# Side-chain swaps in a minibinder against RsmD

Our target is the 16S rRNA (guanine(966)-N(2))-methyltransferase RsmD from Peptoniphilaceae.

Target sequence: MRIISGNRRGLKLKAPKGFDTRPTEDRVKESVFNILGQNFFDDIVLDLFCGSGANGIEFISRGGKKAYFIDKSKEAIDCVKYNLDKAKFLNYAVVIEDHLNKALRSLDVKFDYIYMDPPFDRRDLYKKAFKLIREKELLKPKGQLIVEYNSDIPLLIGEGFVEIKNKKYGNTSISICGWDIDESNICG

Starting binder sequence: MSEEEKRRAAIKEEIKNAIAAINFLAKYISRRFSAGKISGDELKMQTDRLIRLIEYLIKLINML

In silico complex, binder last:
């Protein structure tokens, strides 16, 4: 895994302990960020289920103002801290080692982008993340929620969100979602 | 609870979630179409997604 563009282009990132430093992840990240854009100036972002932090770090490298990194795994959090230090991005980062519910409920900030990549088999985490992001209004009105999921099983997009774009990369698919503004603006 | 009972309960929960997703998507399409706020390209994309969700729902029911 490497930083693809921006301030630290080409810098190699450590993966959490395990086998998996697949080139496919670089291709997926490159394609996603080609869709999102090349500059995230002044943007505040969340890397939810962050793993190595590769997605949040890419935002910072492309000019992001601040990135939050959330994972419950100490191995992931140690890895993301190592990568942030190597990239000289520590001052742009807030790193949170906690379970999804506690971490999201503790946030007092709204994001321009939220990237989430739960374990593919954890359908309950997808549902819970959508619910918490909606309830806490963590995504700015024009913000985008990027969801990485298993191509073989359709993503069940949470209430209040709408899919803007979908891309398939073999076994991995990406959904880019936004708020359903018309539904949220309906008054009784 | 047996492993079969756990399996069936998980499938039933996923069925409920799929139905909710289908319902919200269909309402979204209808509302946006009535408001003149959905392009032909977006309509095709969201309708294709609705079809895939329905196919998934049928698959889940067949697993019971």
């Amino acid at each position: 895994m490497r930083i693809i563009s921006g301030n630290r282009r080409g810098l190699k990132l450590k993966a959490p302990k395990g086998f998996d430093t697949r080139p496919t992840e670089d291709r997926v990240k490159e394609s996603v960020f080609n869709i999102l854009g090349q500059n995230f100036f002044d943007d505040i972002v969340l890397d939810l289920f962050c793993g190595s932090g590769a997605n949040g770090i890419e935002f910072i490298s492309r000019g992001g103002k601040k990135a939050y990194f959330i994972d419950k795994s100490k191995e992931a959090i140690d890895c993301v801290k190592y990568n942030l230090d190597k990239a000289k991005f520590l001052n742009y980062a807030v790193v949170i080692e906690d379970h999804l519910n506690k971490a999201l409920r503790s946030l007092d900030v709204k994001f321009d982008y939220i990237y989430m990549d739960p374990p593919f088999d954890r359908r309950d985490l997808y549902k819970k993340a959508f619910k918490l992001i909606r309830e806490k209004e963590l995504l700015k009105p024009k913000g985008q929620l990027i969801v990485e999921y298993n191509s073989d099983i359709p993503l069940l997009i949470g209430e209040g969100f709408v899919e803007i774009k979908n891309k398939k990369y073999g076994n991995t698919s990406i959904s880019i979602c936004g708020w359903d503004i018309d539904e949220s603006n309906i008054c009784g | 609870m047996s492993e079969e009972e756990k399996r069936r309960a998980a499938i039933k929960e996923e069925i409920k979630n799929a139905i909710a997703a289908i319902n919200f998507l269909a309402k979204y399409i209808s509302r946006r179409f009535s408001a003149g706020k959905i392009s032909g390209d977006e309509l095709k994309m969201q309708t294709d997604r609705l079809i895939r969700l329905i196919e998934y729902l049928i698959k889940l029911i067949n697993m019971l």

The structures here are predicted, and every verdict on binding is computed from them rather than measured.

## Round 1: M45R

We begin on the binder's second helix, where M45 rests against the target's I164, and swap it for arginine. The predicted effect is strongly negative. The variant has no reliable placement on the target, so we have no new contacts to inspect. A charged group may be a poor neighbour for that isoleucine. The starting design remains our reference, the one to beat.

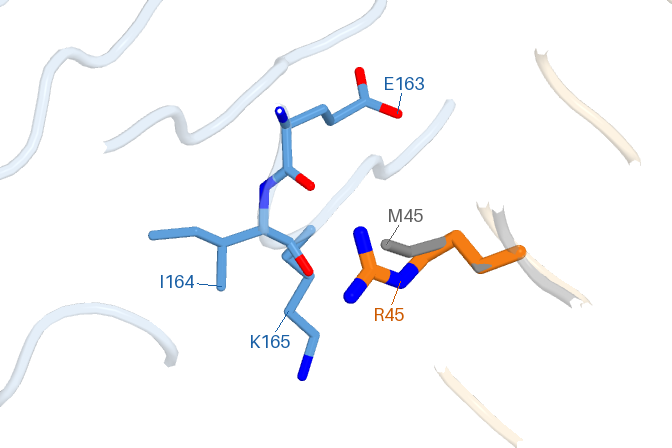
M45R laid onto the earlier design's pose, with the old side chain gray, the new one orange, and target E163, I164 and K165 blue. The close-ups each come from a single predicted structure, whose polar contacts are dashed; the text goes by what most predictions agree on, which may be fewer bonds.

## Round 2: Q46H

Next door, binder Q46 hydrogen-bonds to the backbone of target E163. With histidine here, the design is expected to be a stronger binder.

H46 only grazes E163, but contacts shift around it. Binder M45 picks up target K165, binder F24 trades target E159 for V162, and binder A21 loses target L156. Perhaps the benefit comes from this resettling. Q46H joins the reference.

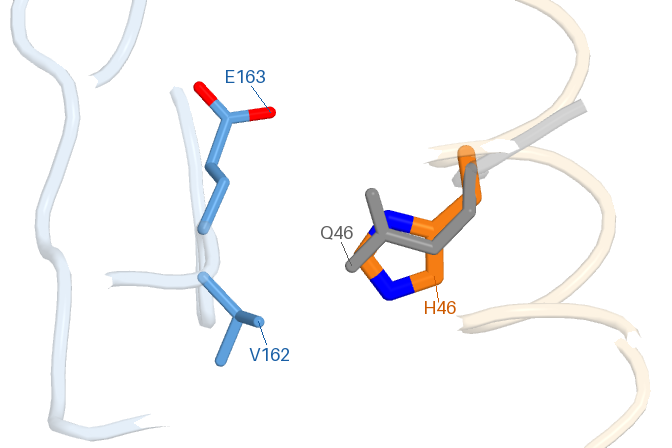
Q46H beside target V162 and E163.

## Round 3: E14A/M45Y

Now take two swaps together. E14, on the binder's first helix, forms a salt bridge with target R123, while binder M45 lies along target I164, K165 and N166. We expect a much weaker binder from this pair, and no dependable pose emerges. Alanine cannot keep the charge pair, and tyrosine may be too bulky for methionine's place, but we cannot divide the blame.

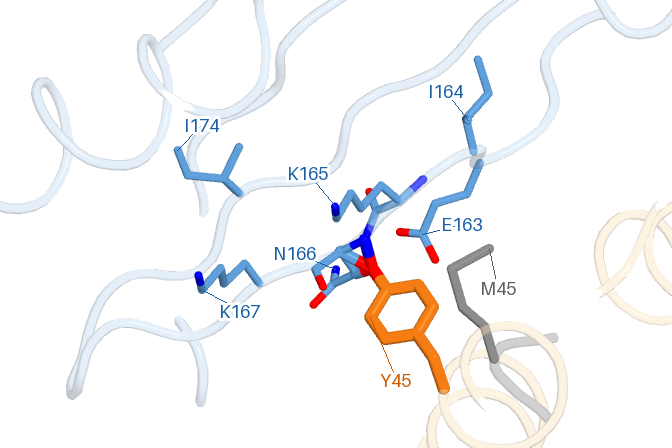
M45Y among target E163, I164, K165, N166, K167 and I174.

## Round 4: R31K

Binder R31, late in the first helix, pairs with target D180. What happens when lysine supplies the positive charge? The predicted effect is negative.

K31 keeps the salt bridge, and the binder even adds contacts elsewhere, including hydrogen bonds from R49 to target Y149 and from R52 to the backbone of target S151. The contacts don't explain the result, though arginine's broader charged tip may suit this acidic loop better. We keep R31.

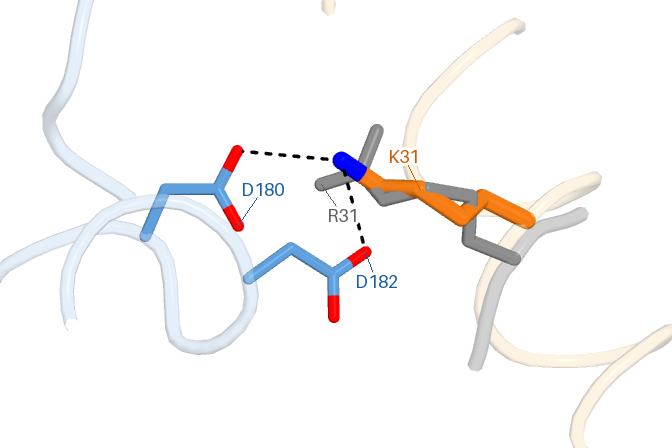
R31K with target D180 and D182.

## Round 5: A20P/R32K

Both swaps fall in the binder's first helix, and in the reference neither A20 nor R32 holds a lasting contact with the target. Together they have a positive predicted effect, and both are carried forward.

The new residues don't engage the target either, although binder A18 gains contact with target L156. Proline often bends a helix and might adjust how this one sits, but neither swap is tested alone.

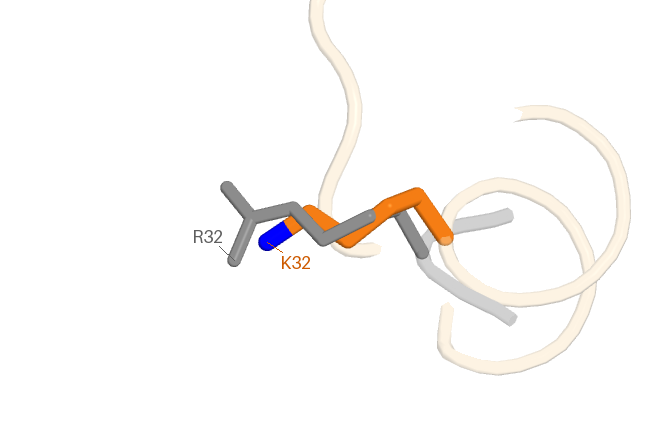
R32K, with no target residue close enough to be drawn.

## Round 6: A21R

Binder A21, midway along the first helix, just brushes target L156. Put arginine there, and the design is expected to be a far weaker binder, with no convincing bound arrangement. A long, charged side chain probably has trouble fitting where a methyl group faces a leucine. Alanine stays.

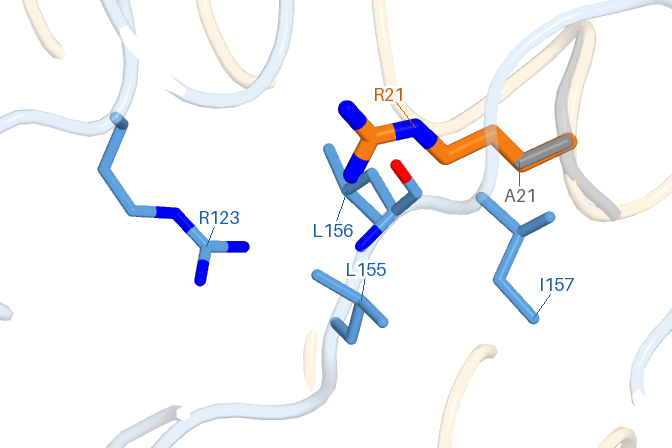
A21R laid onto the earlier design's pose, near target R123, L155, L156 and I157.

## Round 7: A21F/L53Y

Here two aromatic rings enter the binder. One replaces A21, at the edge of target L156, and the other replaces L53, which sits on the second helix against target P154. The predicted effect is sharply negative, and the binder's position becomes uncertain. Crowding against this target loop is a plausible cause, consistent with A21R, though either ring could be responsible.

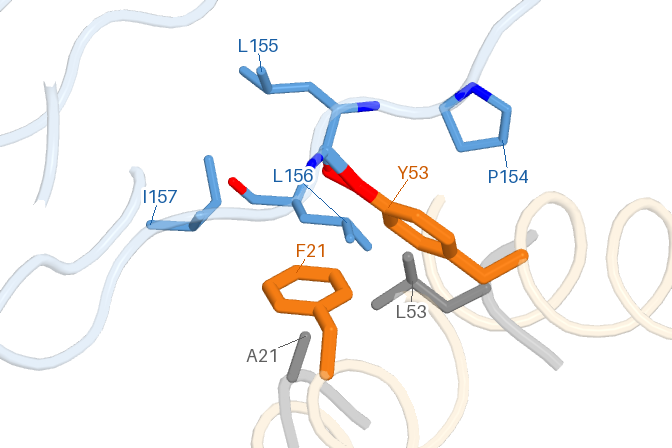
A21F/L53Y with target P154, L155, L156 and I157.

## Round 8: M45R/H46Q

Binder M45, lying against target I164 and K165, becomes arginine, while binder H46, in faint contact with target E163, returns to glutamine. This combination is expected to be a weaker binder, so the reference stands.

This time we do have a pose. R45 forms a salt bridge with target E163 and hydrogen-bonds to the backbone of E163 and I164, while Q46 recovers its backbone bond. These polar contacts may not repay the loss of methionine's packing, but undoing Q46H could also account for the drop.

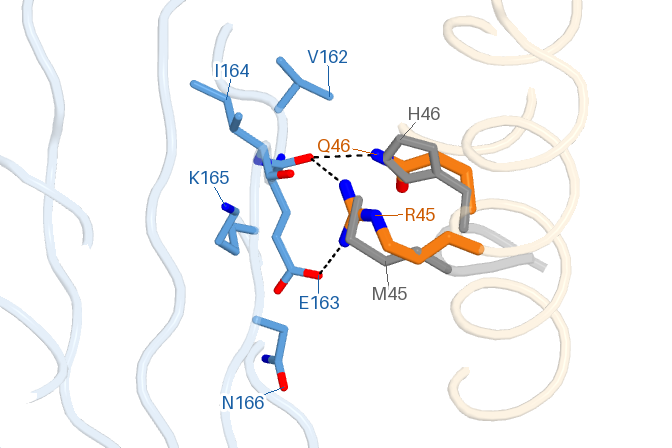
M45R/H46Q alongside target residues V162 through N166.

## Round 9: E14D

Back on the first helix, we shorten binder E14, the partner of target R123, by one carbon. The effect is predicted to be negative. D14 still makes the salt bridge, but binder A18 loses its contact with target L156. Possibly the shorter acid reaches its partner only by shifting the helix. We retain glutamate.

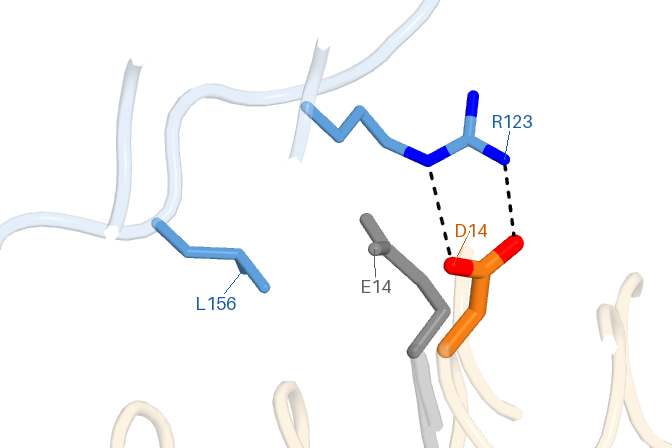
E14D with target R123 and L156.

## Round 10: Y56H

Farther along the binder's second helix, Y56 covers target I153 and P154. Swapping it for histidine is expected to give a weaker binder. H56 keeps P154 but loses I153, and a salt bridge gained between binder R49 and target E163 does not make up the difference. The smaller, more polar ring probably covers this hydrophobic patch less well.

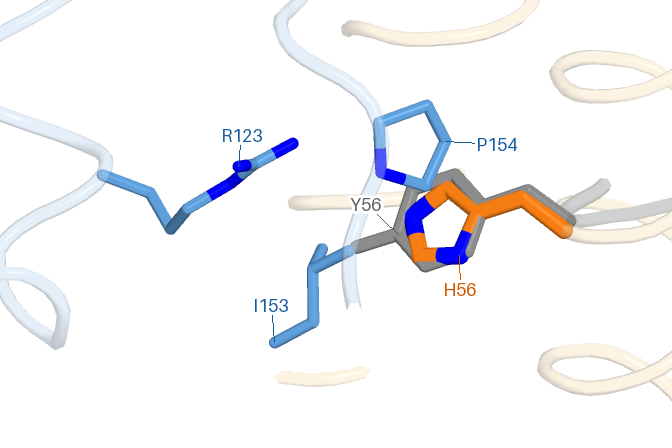
Y56H near target R123, I153 and P154.

## Round 11: Y56E

The reference still has Y56 over target I153 and P154, and now we try glutamate. Here the predicted effect is large and negative, with no trustworthy pose. Read alongside histidine, this suggests that the patch prefers a broad, mostly nonpolar partner and tolerates a polar ring better than an acid.

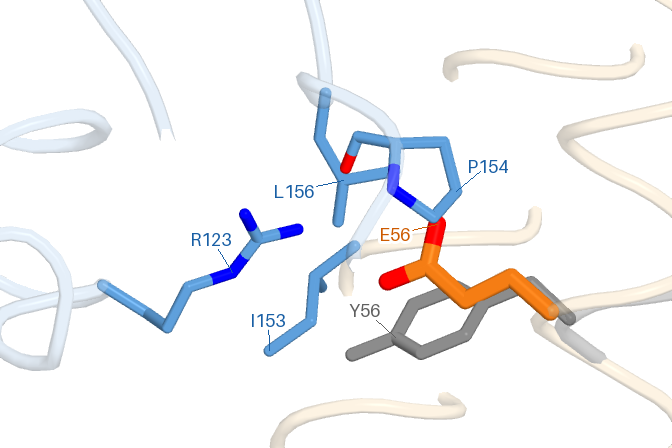
Y56E laid onto the earlier design's pose, with target R123, I153, P154 and L156.

## Round 12: M45I

Suppose we exchange one hydrophobic residue for another, putting isoleucine where binder M45 meets target I164 and K165. The result is expected to be a much weaker binder. I45 makes no consistent contact with the target, probably because it is shorter and branches near the backbone. Taken with the arginine and tyrosine variants, this suggests a need for reach, flexibility and nonpolar character together.

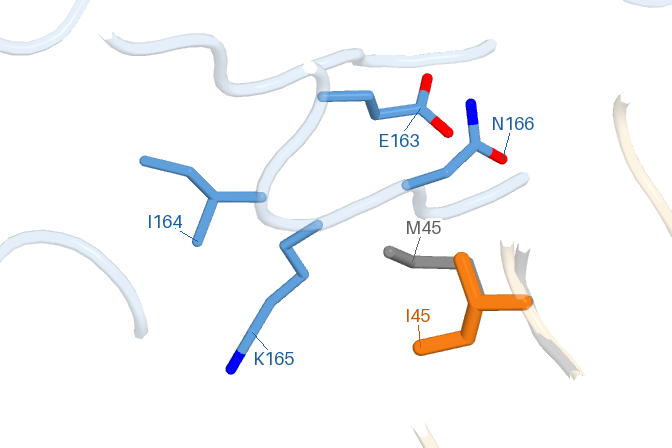
M45I facing target E163, I164, K165 and N166.

## Round 13: F24R

On the binder's first helix, F24 leans on target V162 and D180. We swap its ring for arginine, and the predicted effect is positive.

R24 finds different partners, hydrogen-bonding to the backbone of target I157 and lying against target E159. A long, positively charged donor plausibly suits this acidic loop, even though no salt bridge appears. F24R enters the reference.

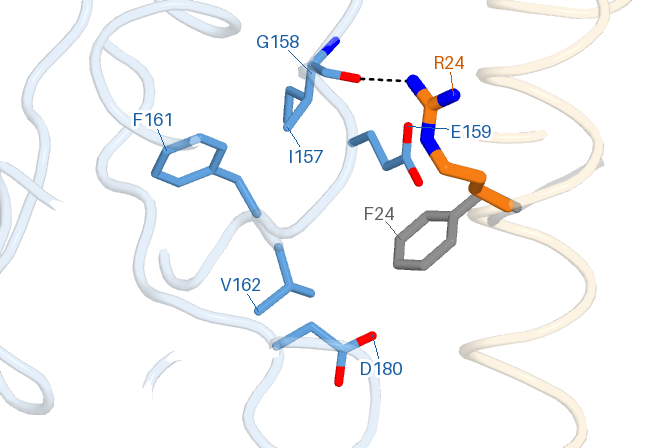
F24R with target I157, G158, E159, F161, V162 and D180.

## Round 14: R24V/L53Q

That same R24, engaged with target I157 and E159, now becomes valine, and binder L53, against target P154, becomes glutamine. A far weaker binder is predicted, without a well-defined pose. Valine's side chain cannot donate the hydrogen bond, and glutamine brings a polar group to a nonpolar contact. Either loss could matter, and the pair doesn't separate them.

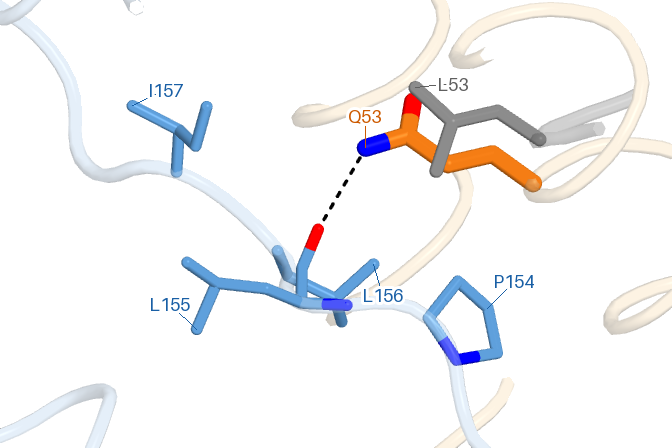
L53Q beside target P154, L155, L156 and I157.

## Round 15: E14L

In the reference, binder E14 both lies against target R123 and pairs with its charge. We replace it with leucine, similar in size but neutral. The predicted effect is strongly negative.

L14 still touches R123, but the salt bridge is gone, and added contacts from binder M45, H46 and R49 do not compensate. Charge seems to be the main requirement here: aspartate keeps it and costs less, while both variants lacking it fall far behind.

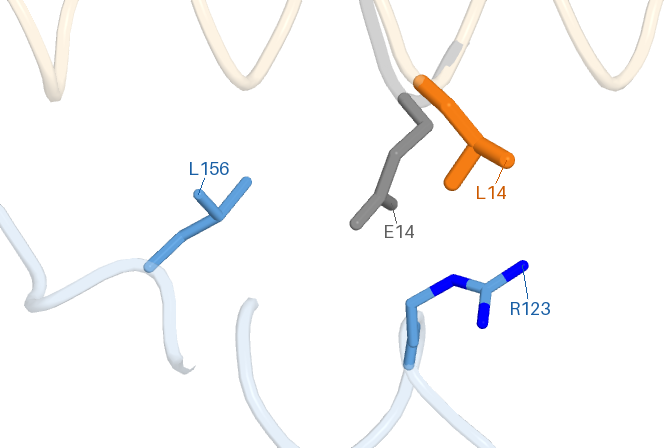
E14L near target R123 and L156.

## What this target wants from a binder

The best design overall comes from round 13 and carries A20P/F24R/R32K/Q46H. It is expected to be a much stronger binder than the start, and its predicted interface is well defined.

Final sequence: MSEEEKRRAAIKEEIKNAIPAINRLAKYISRKFSAGKISGDELKMHTDRLIRLIEYLIKLINML

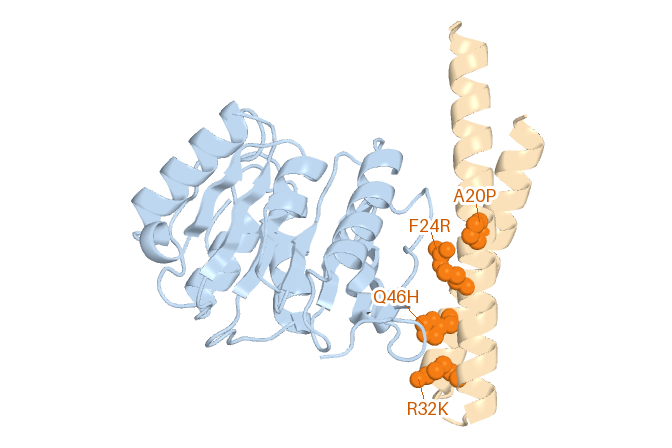
The whole final complex, with the target pale blue, the binder pale orange, and the side chains that differ from the start as orange spheres.

On the binder's first helix, the predictions favor matched charges at either end of the interface. Glutamate at 14 meets target R123, next to binder E13 and N17 on target K127, while arginine at 31 pairs with target D180 and D182. In between, they favor a small residue at 21 against target L156 and arginine at 24 reaching the backbone of target I157. Binder Y28 adds packing on target V162, though it is never varied.

On the second helix, they favor methionine at 45 along target I164 and K165, histidine over glutamine at 46, and tyrosine at 56 over target I153 and P154. Binder L53 shares that proline, though it is only changed in paired swaps, and binder R49 and R52, both untested, bond to the target's backbone. The support for binder P20 and K32 applies only to the pair.

The predictions argue against bulk at binder position 21, a neutral residue at 14, and charge at 45 or 56. They also urge care with conservative swaps: E14D, R31K and M45I each preserve the kind of chemistry, yet each is expected to give a weaker binder, so length and shape appear to matter too.